# A nanobody against a Sporosarcina helix-turn-helix protein

The target is a helix-turn-helix domain containing protein from an unclassified Sporosarcina.

Target sequence: MVSARHEPTILILEDIEIKWTWKESELLHFREMWDDGVPINDLARELKTNRRSVALLVMDQEMKGEIGQRKFGLWGN

Starting nanobody, numbered sequentially along the chain: QVQLQESGGGLVQAGESLRLSCAASGGTSSIIVMGWFRQAPGKEREFVASIIVGLGPTYAMDFVKGRFTISRDNSKNTLYLQMNSLKPEDTAVYYCAAIADDDDDDDGLAKTYWGQGTQVTVSS

Predicted complex (target, then binder):
Amino acid sequence: MVSARHEPTILILEDIEIKWTWKESELLHFREMWDDGVPINDLARELKTNRRSVALLVMDQEMKGEIGQRKFGLWGN
Amino acid sequence: QVQLQESGGGLVQAGESLRLSCAASGGTSSIIVMGWFRQAPGKEREFVASIIVGLGPTYAMDFVKGRFTISRDNSKNTLYLQMNSLKPEDTAVYYCAAIADDDDDDDGLAKTYWGQGTQVTVSS
């Protein structure tokens, strides 16, 4: 066991709301809307989450090859 | 109201580098995402790169990957685009854009703030 010398820990980023887990049905819906050019504000509304979470999802899904890039990025059209 | 002002454009030779700046003012605490677009003569405006404010992750188009780096100085509310290995096809007016939380949910289009643009010209 580690000694009693442990300093208190601080949780960081606790005030930034991020959706870390996604259902398969949500991901399928996201990919359809992404391919249709839906802008990030509307993606967030339809997925019932915030814009930061959608922006991270885009990064993750593009890195994994699940979506392609689009001409207007997050701004859509 | 968020206001965006680009600077740093100019005329450079192919292979050279240039750094664009975008100073943000007015209501900047509500900015969620900042990014760069460009518009070449006779073409539609196109997305180049974006950064998630606060978290820091970036997203860039393949045509600039490895050459352009987006970054932000939070203390100065200034967005940067470092453009290396410039090519003649990078010639365009470059626009700064921001998405902010002060939107009223009026329509389905992105509620975005735009700068006036800065010209980048790359000669061969």

All structures and binding outcomes here are computed predictions, and none has been measured.

## The binder's three loops

Trial 1 makes S30L in the binder's CDR1 with I52W and P57R in CDR2, and ranks lower than the starting design. Neither is placed reliably on the target, so contacts cannot explain the difference. The start remains the incumbent, the best design so far.

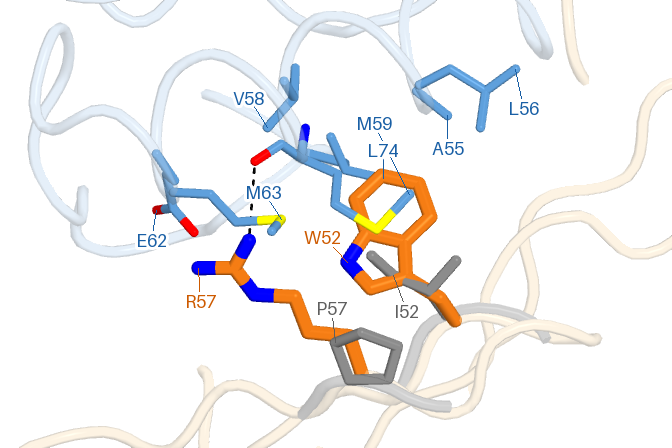
I52W and P57R near target Ala55, Met59 and Glu62, with the old binder overlaid on the new pose; old side chains are gray, new ones orange and target residues blue. Dashes in these pictures mark polar contacts in a single prediction; only those that persist from model to model count as bonds in the text.

Trial 2 combines S50K and P57L in CDR2 with D101S in CDR3, and is inferior by the score. The swaps make the loops more positive, but the docking remains too uncertain to interpret.

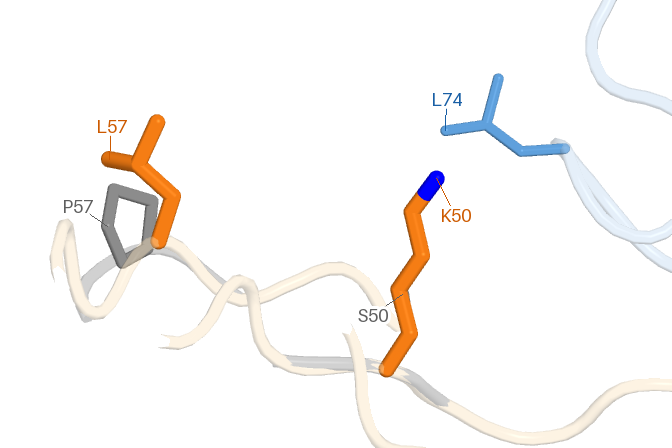
S50K and P57L near target Leu74, with the old binder overlaid on the new pose.

In trial 3, G35K in CDR1 joins I99Y and G108T in CDR3, and predicted affinity is lower. Replacing glycines restricts the backbone, though no dependable model shows whether that matters here.

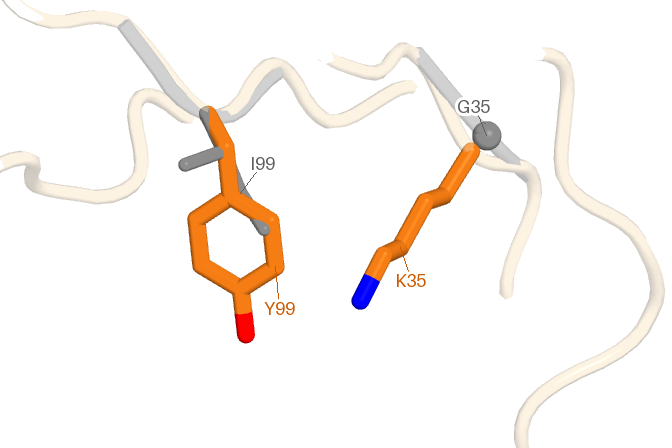
I99Y and G35K in an overlay of old and new binders, with no target residue close enough to draw.

Trial 4 tries I52S, A97E and D105F, which together are predicted to weaken binding. CDR2 loses a hydrophobic side chain and CDR3 gains one, with the interface still unresolved.

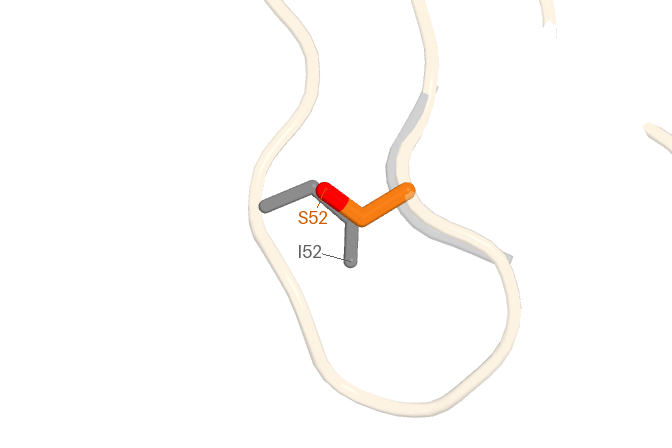
I52S in an overlay of old and new binders, with no target residue within drawing range.

Trial 5, with P57I, Y59K and D101L, ranks below the incumbent. It trades a CDR2 aromatic ring for a positive charge and removes a CDR3 acid, but yields no trustworthy contacts.

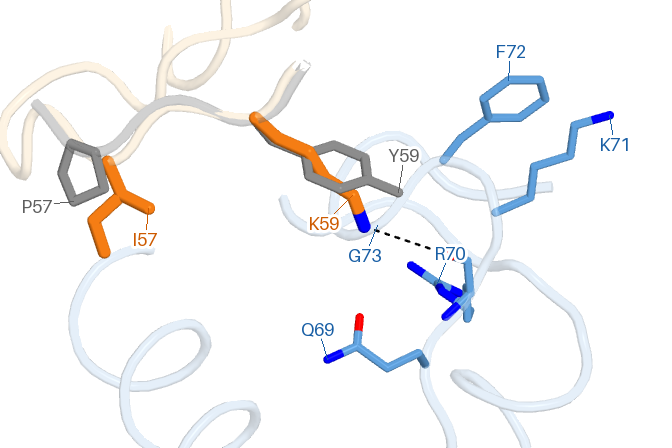
Y59K and P57I by the target loop from Gln69 to Gly73, with the old binder overlaid on the new pose.

Trial 6 pairs I99L with A110S in CDR3 and leaves predicted affinity about the same. Both swaps are chemically mild, the binding geometry stays uncertain, and neither is kept.

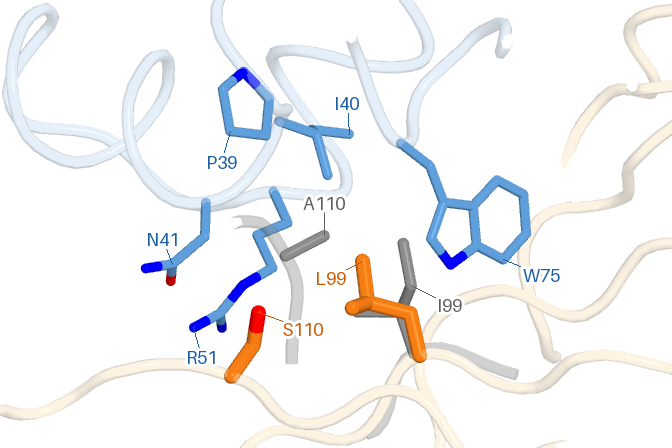
I99L and A110S near target Ile40, Asn41, Arg51 and Trp75.

Trial 7 introduces G35F, V53I and A97R, one in each loop, and is expected to reduce affinity. Large side chains at the small positions 35 and 97 might crowd the loop bases, but no reliable complex supports that guess.

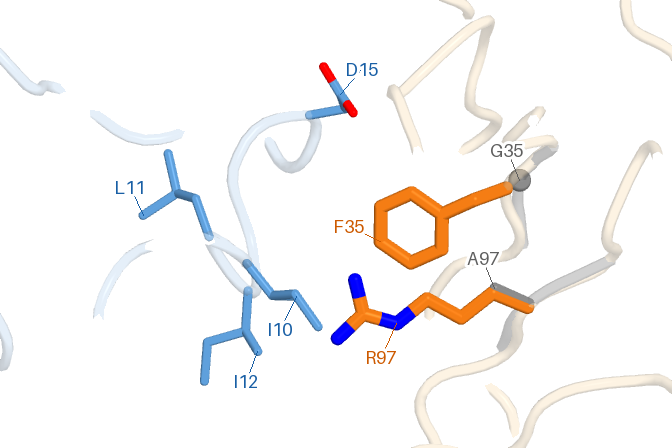
A97R and G35F near target Ile10, Leu11, Ile12 and Asp15, with the old binder overlaid on the new pose.

Trial 8 makes S50G, I52E and L109R, and scores as inferior. Two hydrophobic residues become charged, and what they face remains unclear.

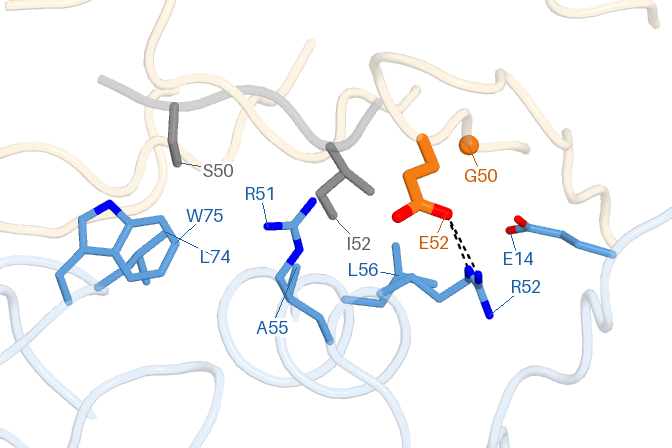
I52E and S50G near target Arg51, Arg52, Ala55 and Trp75.

## CDR2 and the far end of CDR3

Trial 9 brings together Y59W, D105Y and G108D, and ranks lower. Despite the added aromatic surface, the binder has no well-defined position on the target.

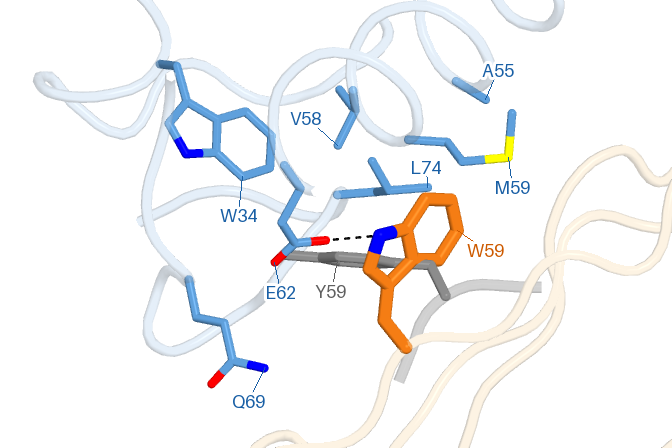
Y59W among target Trp34, Val58, Met59, Glu62 and Leu74.

With G35P, I52M and K111Y, trial 10 has lower predicted affinity. Proline may strain the strand at position 35, though the uncertain model cannot single out a cause. The start is still the incumbent.

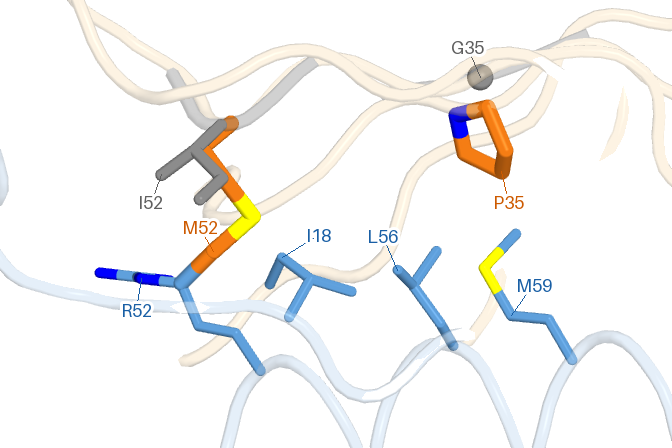
I52M and G35P near target Ile18, Arg52, Leu56 and Met59, with the old binder overlaid on the new pose.

Trial 11 combines P57Y, Y59W and T112I, and is predicted to strengthen binding. A credible interface now appears. Binder Tyr57 lies against target Met59 and Met63, whose flexible, nonpolar side chains suit an aromatic ring. Binder Trp59 covers target Val58, Met59, Glu62 and Leu74 and hydrogen bonds to Glu62. In CDR3, Ile112 meets target Trp75.

Y59W also appeared in the unsuccessful trial 9, so the gain probably needs its new partners, although no swap is isolated. All three carry forward.

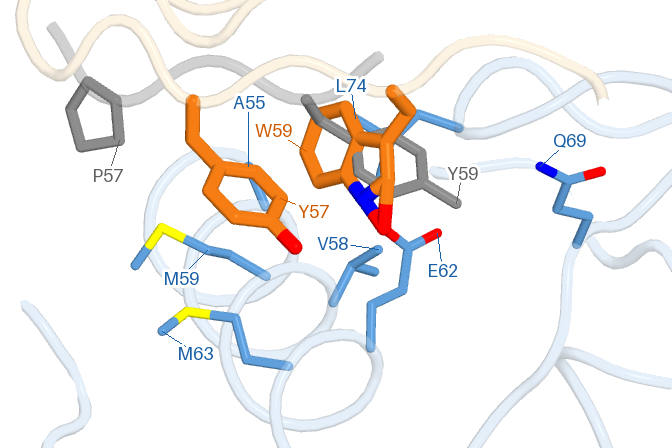
Y59W and P57Y beside target Val58, Met59, Glu62, Met63 and Leu74.

Trial 12 applies I52S, Y57S and I112D, and is inferior to the new incumbent. Binder Ile52 had rested on target Met59, Tyr57 on Met59 and Met63, and Ile112 on Trp75. With small or charged replacements the docking becomes unreliable again, plausibly because so much nonpolar contact goes at once.

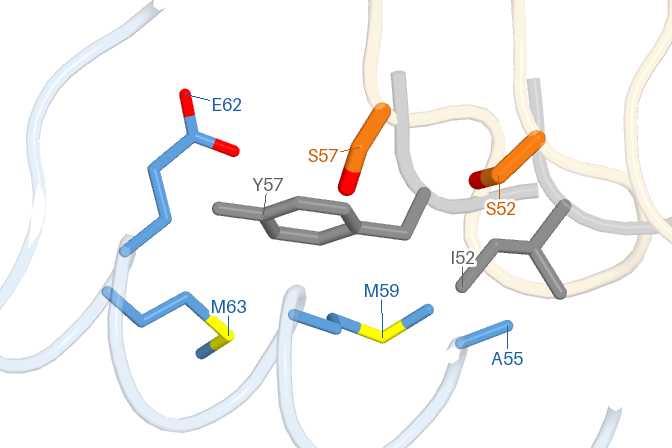
Y57S and I52S near target Ala55, Met59, Glu62 and Met63.

Trial 13 pairs Y57E with D103K and ranks far lower, with no dependable binding geometry. Binder Asp103 had no consistent target partner, which makes position 57 the likelier cause. Glutamate would remove the ring from the target's methionines and put a negative charge near its Glu62.

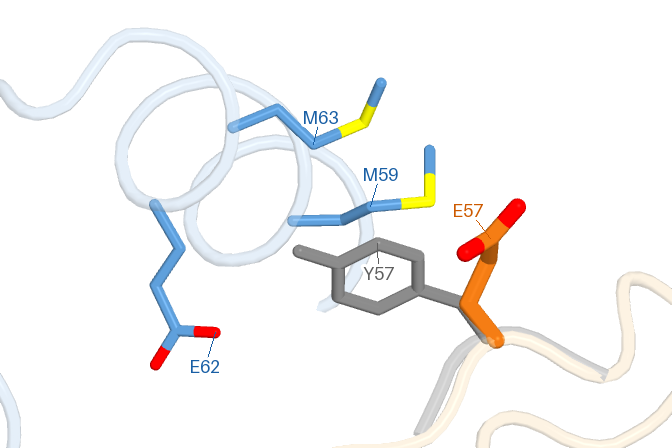
Y57E near target Met59, Glu62 and Met63, with the variant overlaid on the earlier design's pose.

Trial 14 makes I52W and A110S, and is expected to enhance affinity greatly. Where binder Ile52 reached only target Met59, Trp52 spreads across Ala55, Val58 and Met59 and hydrogen bonds to the Ala55 backbone. Ser110 only grazes target Asn41, where Ala110 had no lasting contact. Binder Trp59 also exchanges target Leu74 for Trp34, Gly68 and Gln69.

The broad indole ring with its hydrogen bond donor is the probable main contributor, though the swaps are not separated. I52W did not rescue trial 1, so its value seems to depend on the surrounding residues. This pair joins the incumbent.

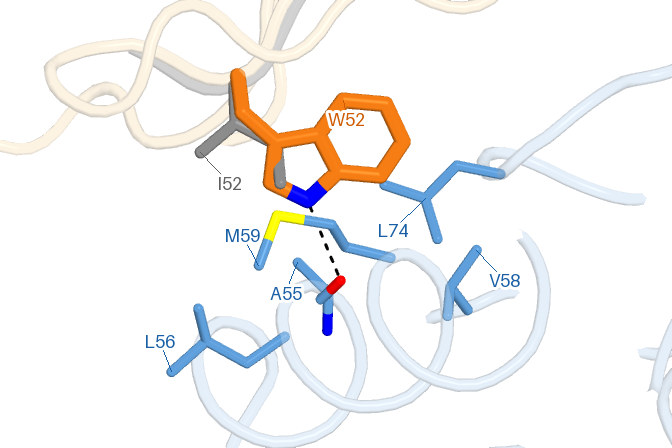
I52W against target Ala55, Leu56, Val58, Met59 and Leu74.

Trial 15 changes CDR2 with S50N, L55I and W59Y, and is superior by the score. Binder Asn50 touches target Trp75 as serine did, and Ile55 keeps leucine's contact with target Met59. Binder position 59, back to its original tyrosine, gives up target Trp34 and Gly68, stays against Glu62 and Gln69, and adds a hydrogen bond to Gln69. A hydroxyl may suit this polar edge better than a larger ring, but the credit is shared. All three swaps are kept.

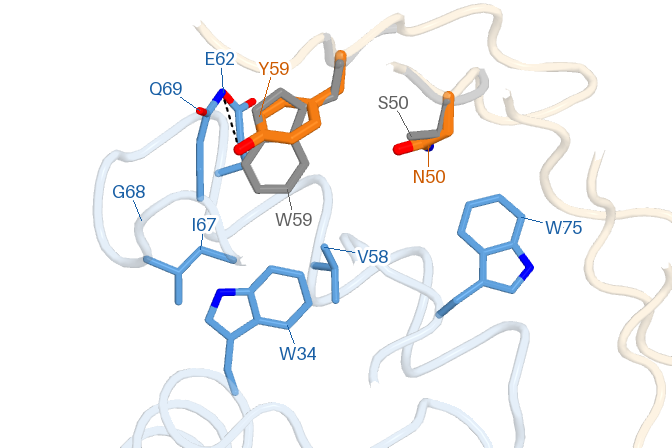
W59Y and S50N with target Trp34, Glu62, Gln69 and Trp75.

## CDR3 and its neighbours

Trial 16 tests I99L, A100I and I112D, and ranks about level with the incumbent. Binder Leu99 retains isoleucine's contacts with target Ile40, Leu74 and Trp75 and adds Arg51. Position 100 hydrogen bonds to Arg51 through its backbone with either side chain. Asp112 stays against Trp75 and forms a salt bridge with Arg51.

Elsewhere, binder Glu46 gains contact with target Lys71, and binder Asp62 a hydrogen bond to Gln69. However, binder Ile32 leaves Arg51, and Trp52 trades target Val58 for Leu56 and loses its Ala55 hydrogen bond. Gains and losses may cancel, and the incumbent stands.

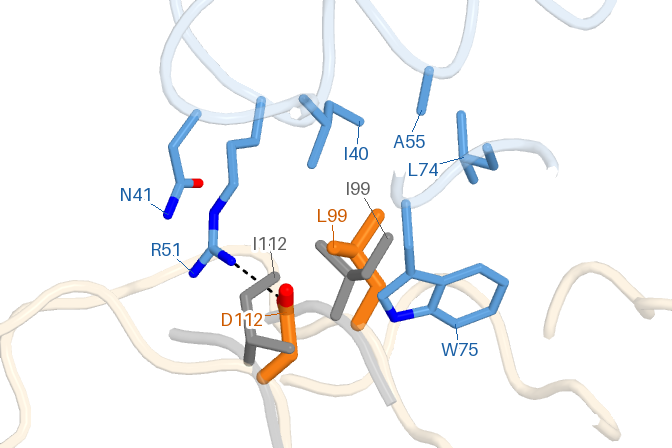
I99L and I112D near target Ile40, Arg51, Leu74 and Trp75.

Trial 17 makes Y57R, I99L and D104G, and is predicted to weaken binding. Binder Arg57 still lies along target Met59 and Met63, and replaces tyrosine's hydrogen bond to Glu62 with a salt bridge. Leu99 gains target Arg51 but loses Leu74, while position 104 has no stable contact before or after.

Binder Asp101 loses its salt bridge, hydrogen bond and packing with target Arg51, and Asp102 takes over the salt bridge. That rearrangement or the missing ring could explain the decline, and the swaps are dropped.

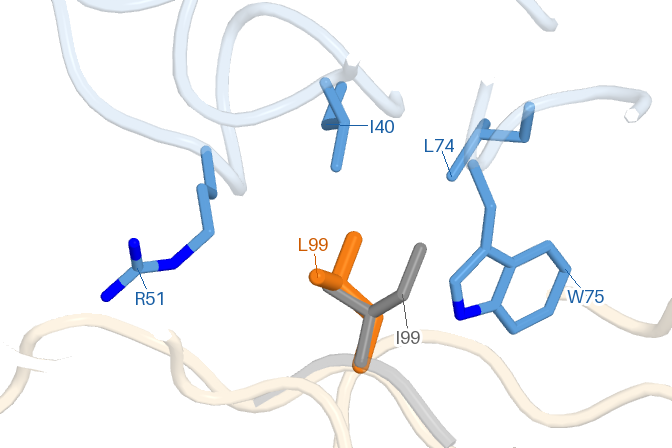
I99L among target Ile40, Arg51, Leu74 and Trp75.

## The whole interface

The best design comes from trial 15. It carries S50N, I52W, L55I, P57Y, A110S and T112I, ranks far above the start, and has a confidently predicted interface.

Final sequence: QVQLQESGGGLVQAGESLRLSCAASGGTSSIIVMGWFRQAPGKEREFVANIWVGIGYTYAMDFVKGRFTISRDNSKNTLYLQMNSLKPEDTAVYYCAAIADDDDDDDGLSKIYWGQGTQVTVSS

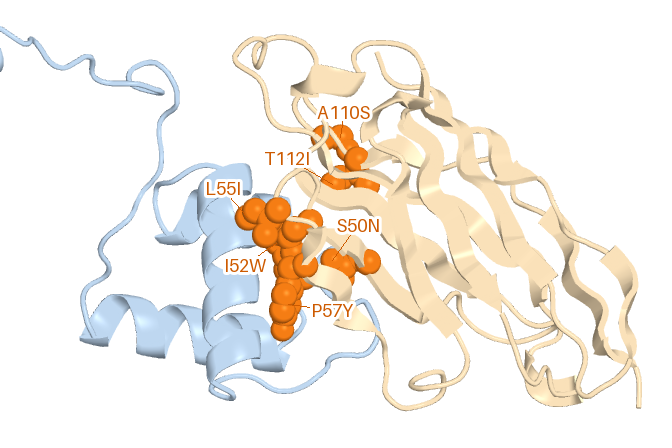
The final complex, with the target pale blue, the binder pale orange and side chains that differ from the start as orange spheres.

The predictions favor aromatic and aliphatic cover for the target helix bearing Ala55, Val58, Met59 and Met63. Binder Trp52, Ile55 and Tyr57 supply it, with the rings also hydrogen bonding to the target's Ala55 backbone and Glu62. Binder Tyr59 suits the polar edge at target Gln69.

Target Trp75 calls for mostly nonpolar surroundings, provided by binder Val33, Phe37, Phe47, Ala97, Ile99, Ile112 and Trp114. The target's positive residues pair with acids: Arg51 and Arg52 with binder Asp101, and Lys71 with framework Glu44.

The predictions argue against small or charged residues at binder positions 52 and 57, and against enlarging Gly35 or Ala97, although these were only tested alongside other swaps. They also give little reason to add a salt bridge at the expense of existing packing and hydrogen bonds.